A tryptophan sits on a helix of the DUF86 domain-containing protein from Candidatus Jordarchaeia archaeon, a turn away from two glycines. A helical minibinder of 71 residues lies across this site.

The target sequence: MKRLAVPLKFLEDLKMKSVRELEGDSTLLGGFLWHLYLAVQGCINIALKTISKLSLRTPESYADAFTVLSEEKLIPEELAKKLTAMARFRHILAHVYTKIDLDRVHAVLHHNLADIKEFLKVLATKLQEKKIDVSQI

The starting binder: SALEEFLDRADGFFRDLIENNPRARRAEPEARALYREFRAEIRARPDLSEKELGRKFSEFMAKLIRLLDRY

All structures here are computer models, and every effect on binding is estimated from them rather than measured. Each step alters the working design, the best binder so far.

Step 1. In the binder's first helix, Phe13 rests against the target's Leu33, Trp34, Tyr37 and Leu93. Is binding preserved, improved or reduced by changing Phe13 to Gln?

Prediction: Greatly reduced. The variant cannot be placed reliably on the target. A polar amide is probably a poor substitute for a ring among these hydrophobic side chains. Phe13 stays.

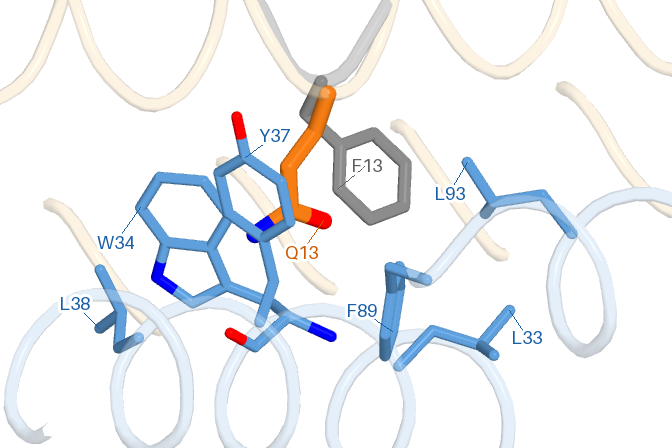
Phe13 to Gln, laid onto the earlier pose, with the old side chain gray, the new one orange, and target residues including Trp34, Tyr37 and Leu93 blue. In every panel, a dashed line is a polar contact in that particular model; the text follows the consensus of the predictions, so the two can differ.

Step 2. The binder's Ala10, a turn earlier, touches target Trp34. Would changing Ala10 to His compromise the binder's hold?

Prediction: Yes, severely. No dependable binding arrangement emerges, which suggests that the space beside the tryptophan admits a methyl group but not a polar ring. Ala10 stays.

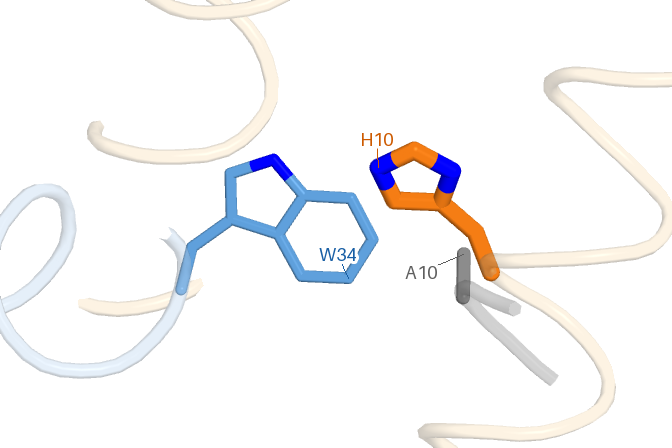
Ala10 to His beside target Trp34.

Step 3. From the binder's third helix, Phe57 also leans on target Trp34. What consequence does changing Phe57 to Glu have?

Prediction: Binding becomes much weaker. Glu57 still touches Trp34 and hydrogen-bonds to it and to target His35, but binder Ser58 loses its bond to the backbone of target Gly31. The new bonds probably cannot repay the cost of removing a ring and partly burying a charge. The change is dropped.

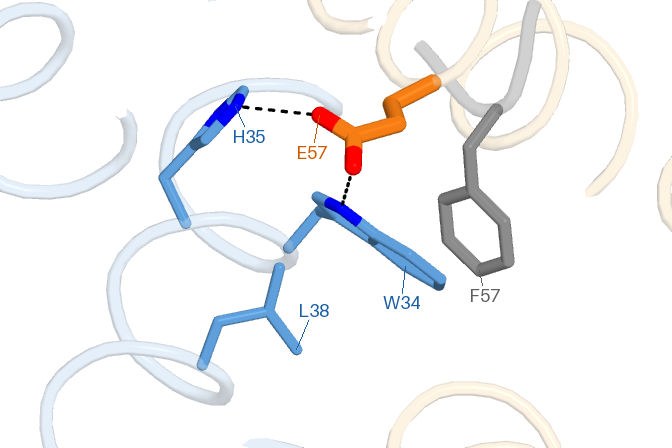
Phe57 to Glu with target Trp34, His35 and Leu38.

Step 4. Next along the binder is Ser58, with that hydrogen bond to target Gly31. Where does changing Ser58 to Asn land relative to the working design?

Prediction: Far below it. Asn58 loses the bond and only grazes the target's Gly30, Gly31, Trp34 and His35. Glycines let a partner come close, and a short serine may suit that approach better. Ser58 stays.

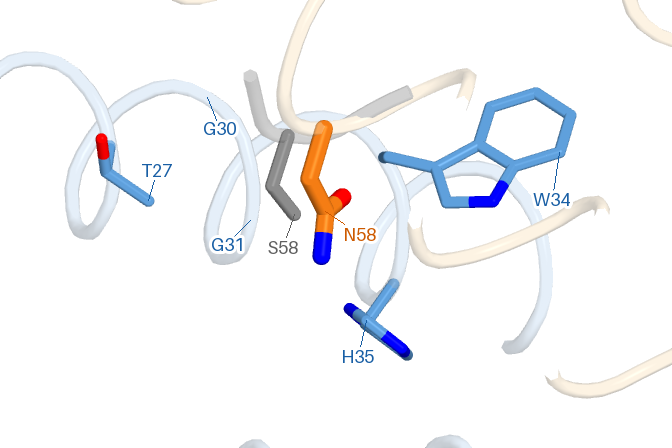
Ser58 to Asn near target Gly30, Gly31, Trp34 and His35.

Step 5. Asn20, at the end of the binder's first helix, lies against target Arg90. What would you expect from changing Asn20 to Tyr?

Prediction: Expect stronger binding. Tyr20 keeps the contact, and its ring plausibly offers the arginine a broader surface. Binder Asn21 also gains contact with target Ala94, and binder Asp69 bonds to the backbone of target Thr98. Tyr20 joins the working design.

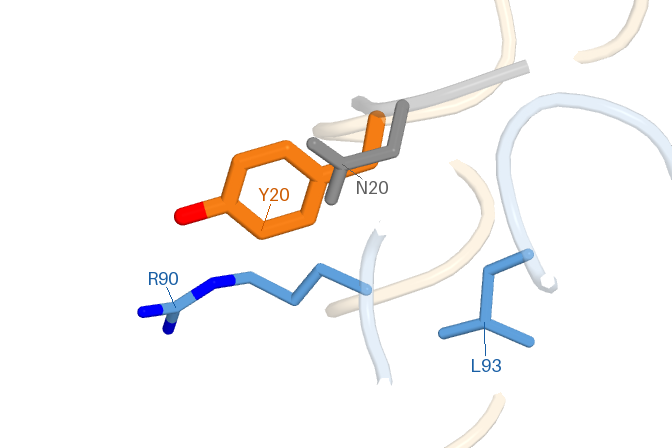
Asn20 to Tyr with target Arg90 and Leu93.

Step 6. Arg23, in the binder's second helix, touches target Tyr97, while Glu50, in its third, touches target Val6. Is binding preserved, improved or reduced by changing Arg23 to Lys and Glu50 to Arg?

Prediction: Reduced. Lys23 stays against Tyr97 and bonds to its backbone, but Arg50 finds no lasting partner, and the contacts just gained by binder Asn21 and Asp69 disappear. Either change could be responsible, and neither is kept.

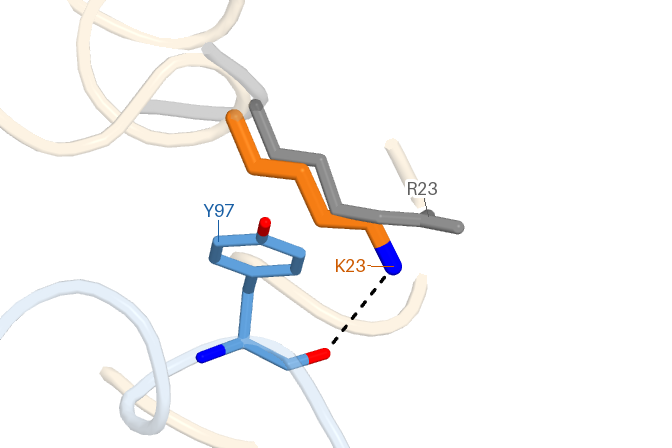
Arg23 to Lys beside target Tyr97.

Step 7. Asp16, in the binder's first helix, just brushes the target's Tyr37 and Leu93. Would changing Asp16 to Phe compromise the hold?

Prediction: Yes, badly. Phe16 settles against target Arg90 and Leu93, but binder Phe13 loses target Leu33 and Leu93, and binder Leu17 loses target Val96. The added ring seems to displace its neighbours from surface they already cover. Asp16 stays.

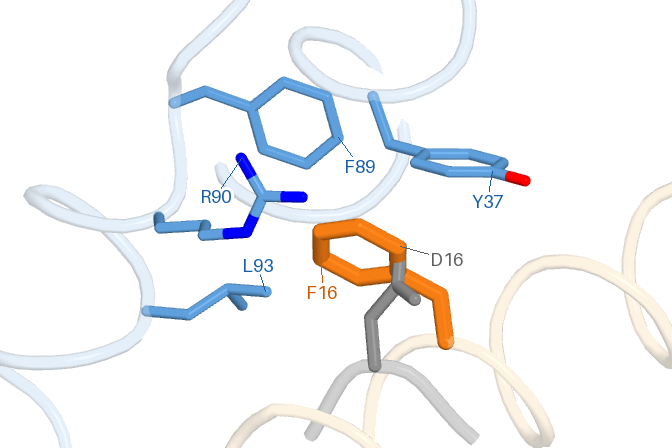
Asp16 to Phe among target Tyr37, Phe89, Arg90 and Leu93.

Step 8. The binder's Leu17, in the first helix, rests on target Val96, and its Phe57 on target Trp34. What follows from changing Leu17 to Lys and Phe57 to Tyr?

Prediction: Binding becomes much weaker. Tyr57 still meets Trp34, while Lys17 shifts to target Ala94. Binder Tyr20 leaves target Arg90, and binder Asn21 loses its bond to the backbone of target Leu93. A charge on this hydrophobic patch may be the trouble, though the new hydroxyl could contribute. Both changes are dropped.

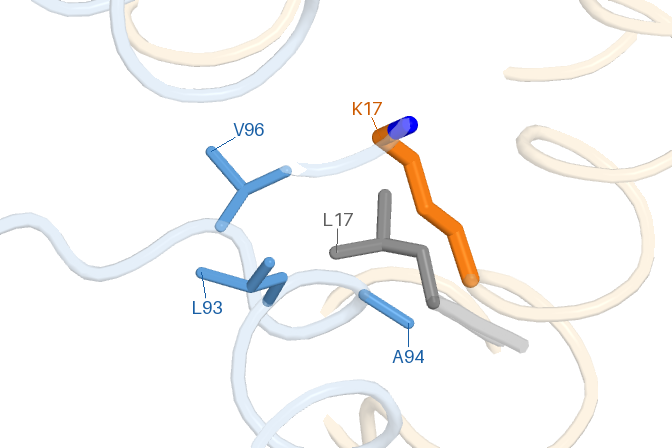
Leu17 to Lys near target Leu93, Ala94 and Val96.

Step 9. In the working design, Ser58 now only skims the target's Thr27, Gly30 and Gly31. Where does changing Ser58 to Lys land?

Prediction: Below the working design. Lys58 reaches the target's Phe10, Gly31 and His35, but contacts with target Ala94, Val96 and Thr98 are lost. As with asparagine, a larger side chain may disturb the close approach of the helices. Ser58 stays.

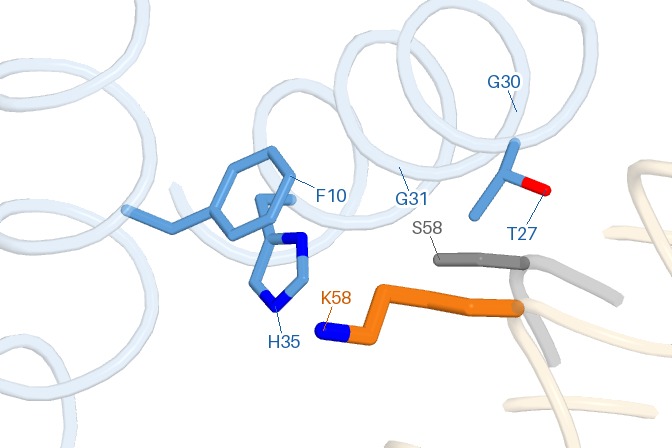
Ser58 to Lys with target Phe10, Gly31 and His35.

Step 10. Binder Ala10 touches target Trp34, and binder Arg23 touches target Tyr97. What would you expect from changing Ala10 to Thr and Arg23 to Glu?

Prediction: Expect much weaker binding. The model finds no convincing placement for the binder. Crowding by the branched threonine would agree with the histidine result, but the charge reversal cannot be ruled out. Neither is kept.

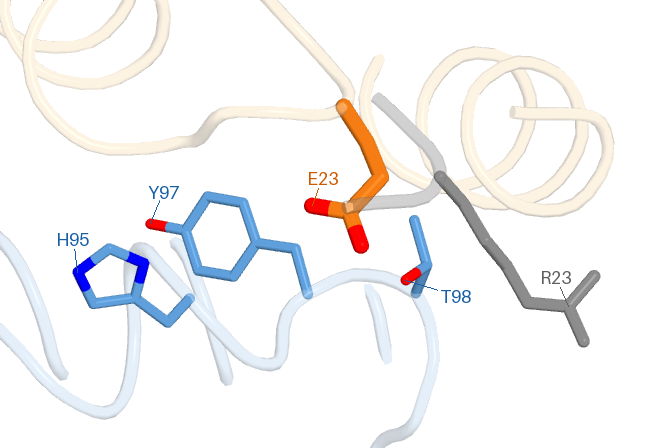
Arg23 to Glu near target His95, Tyr97 and Thr98.

Step 11. Ala62, in the binder's third helix, sits against the target's Ser26 and Thr27. Is binding preserved, improved or reduced by changing Ala62 to Gln?

Prediction: Greatly reduced. Gln62 hydrogen-bonds to Ser26, but binder Asn21 and Asp69 lose their bonds to the target backbone at Val96 and Thr98. A longer side chain in tight quarters may shift the whole binder. Ala62 stays.

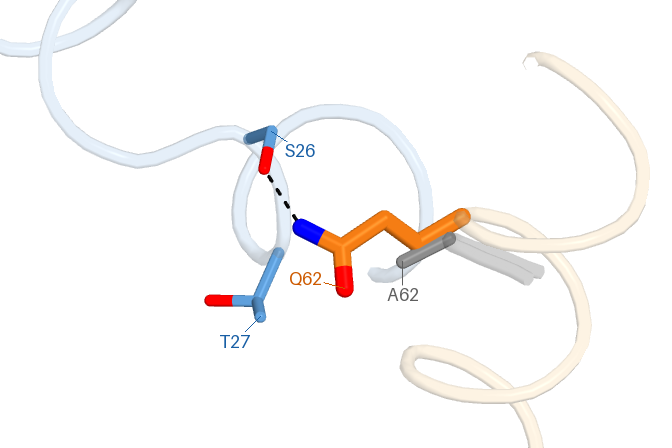
Ala62 to Gln beside target Ser26 and Thr27.

Step 12. Take the same alanine, still against target Ser26 and Thr27. Would changing Ala62 to His compromise the hold?

Prediction: Yes, likely. His62 also trades snug contact for a hydrogen bond to Ser26. Limited room is again a plausible cause, although histidine does less harm than glutamine, so size is not the whole explanation. The change is dropped.

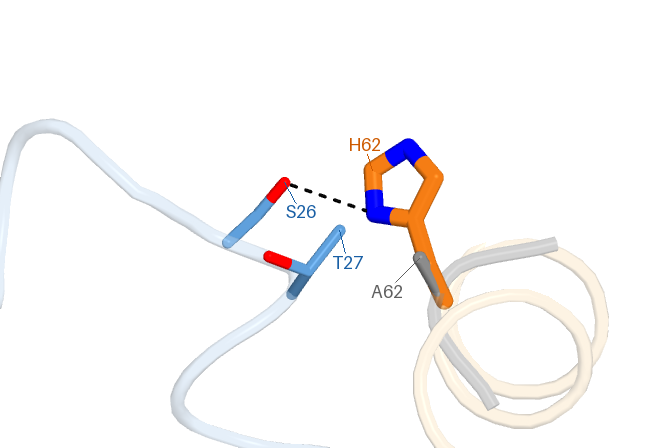
Ala62 to His beside target Ser26 and Thr27.

Step 13. Return to binder Leu17, resting on target Val96. What consequence does changing Leu17 to Arg have?

Prediction: Binding becomes much weaker. Arg17 bonds to the target backbone at Leu93, Ala94 and Val96. However, binder Phe13 and Asn21 lose their respective contact and bond with Leu93, and binder Tyr20 leaves target Arg90. This echoes the lysine variant and suggests that a long, charged side chain disrupts the patch. Leu17 stays.

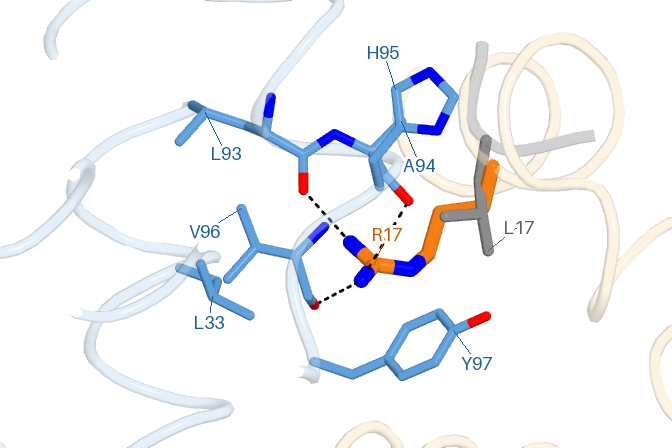
Leu17 to Arg with target Leu93, Ala94 and Val96.

Step 14. Met61, in the binder's third helix, covers target Gly30. Where does changing Met61 to Leu land relative to the working design?

Prediction: Above it. Leu61 touches both Gly30 and target Trp34, its branched shape probably fitting the hollow between them better. Binder Leu17 gains contact with target Leu93, and binder Asp16 and Arg66 hydrogen-bond to target Tyr37 and Ser26, respectively. Leu61 is carried forward.

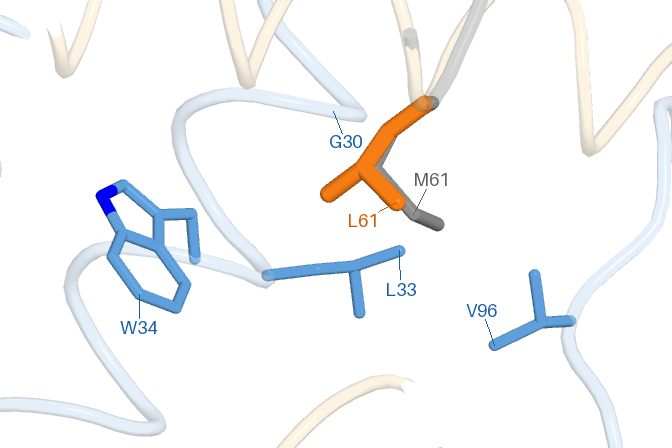
Met61 to Leu among target Gly30, Leu33, Trp34 and Val96.

Step 15. Phe6, in the binder's first helix, leans on target Trp34, and binder Ala62 now rests on target Ser26. What would you expect from changing Phe6 to Tyr and Ala62 to Gly?

Prediction: Expect stronger binding. Tyr6 keeps its ring against Trp34 and adds a hydrogen bond to it, while the backbone of Gly62 bonds to Ser26. Binder Ile65 also reaches Ser26. The hydroxyl, a closer approach allowed by glycine, or both may explain the gain. Both changes join the working design.

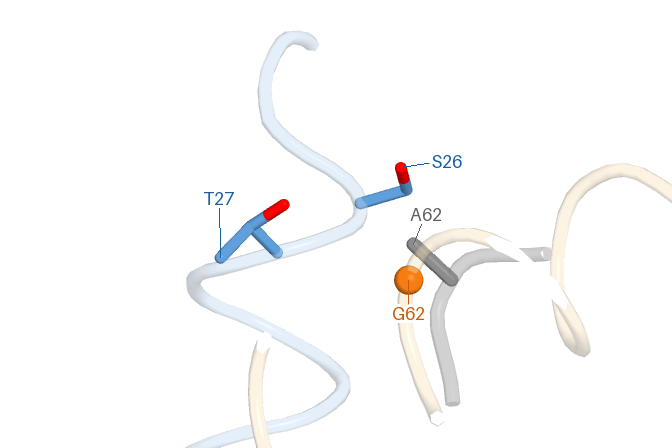
Ala62 to Gly beside target Ser26 and Thr27.

Step 16. Arg66, a turn further along the binder's third helix, hydrogen-bonds to target Ser26. Is binding preserved, improved or reduced by changing Arg66 to Leu?

Prediction: Roughly preserved. Leu66 rests against Ser26 without the bond, and binder Asn21 loses contact with target Tyr97. The bond may be worth little, or the new contact may offset it. The working design keeps Arg66.

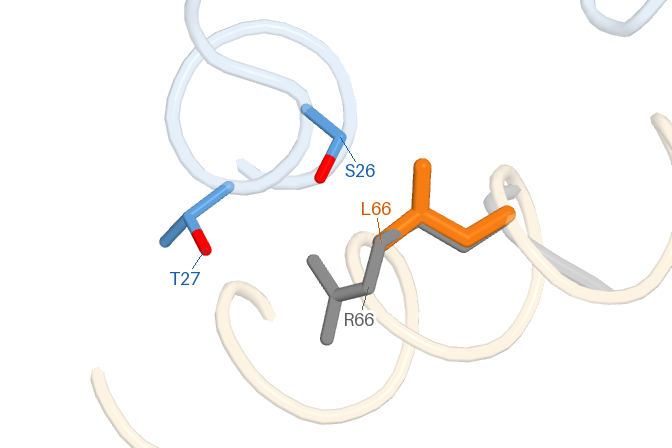
Arg66 to Leu near target Ser26 and Thr27.

Step 17. Binder Phe13 is now surrounded by the target's Leu33, Trp34, Tyr37, Phe89 and Leu93, and its backbone bonds to Tyr37. Would changing Phe13 to Thr compromise the hold?

Prediction: Yes, severely. Thr13 touches only Trp34 and Tyr37, and the backbone bond is gone. Like glutamine, it is probably too small and polar to fill this pocket. Phe13 stays.

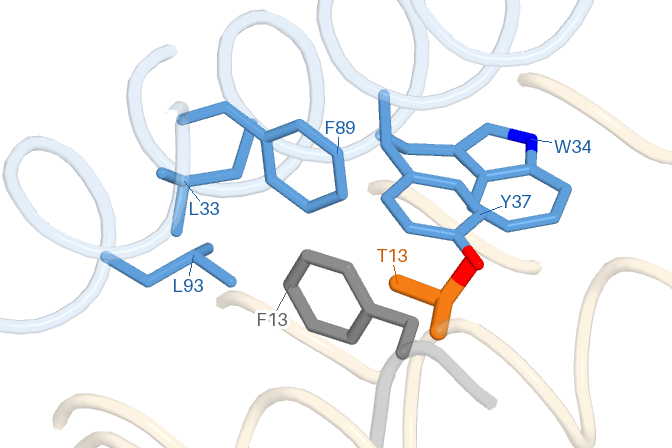
Phe13 to Thr among target Leu33, Trp34, Tyr37, Phe89 and Leu93.

Step 18. Binder Gly62 bonds through its backbone to target Ser26. What consequence does changing Gly62 to Glu have?

Prediction: Binding becomes much weaker. Glu62 presses against the target's Ser26, Thr27 and Gly30 and bonds to its backbone at Leu29 and Gly30. Yet binder Tyr6 loses its bond to target Trp34, and binder Ile65 leaves Ser26. Making room for a long side chain again seems to unseat other contacts. Gly62 stays.

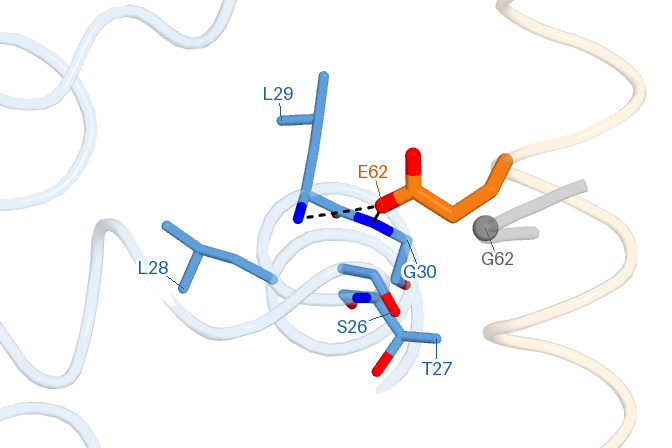
Gly62 to Glu with target Ser26, Thr27, Leu29 and Gly30.

The best design overall is that of step 15, combining Phe6 to Tyr, Asn20 to Tyr, Met61 to Leu and Ala62 to Gly. It is predicted to bind far better than the starting binder, and its interface is modelled with confidence.

Its sequence: SALEEYLDRADGFFRDLIEYNPRARRAEPEARALYREFRAEIRARPDLSEKELGRKFSEFLGKLIRLLDRY

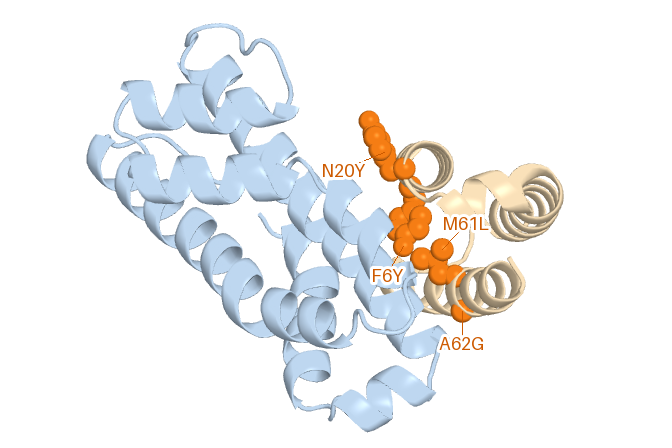
The final complex, with the target pale blue, the binder pale orange and the side chains that differ from the start as orange spheres.

The predictions favor a binder that surrounds target Trp34 with closely fitting, largely hydrophobic side chains. On the binder, that means phenylalanine at 13 to fill the adjoining pocket, phenylalanine at 57, a small alanine at 10, and leucine at 61 over target Gly30. Toward the target's Arg90 to Tyr97 stretch, they favor leucine at binder position 17 and tyrosine at 20. Facing the target's Ser26 to Gly31 stretch, they favor small binder residues: serine at 58 and glycine at 62, although the glycine is supported only together with tyrosine at 6.

The predictions argue against polar replacements at binder position 13, positive charge at 17, negative charge at 57, a phenyl ring at 16, and added bulk at 10, 58 or 62. They tend to disfavor even a change that makes new hydrogen bonds when it disturbs the close fit already in place.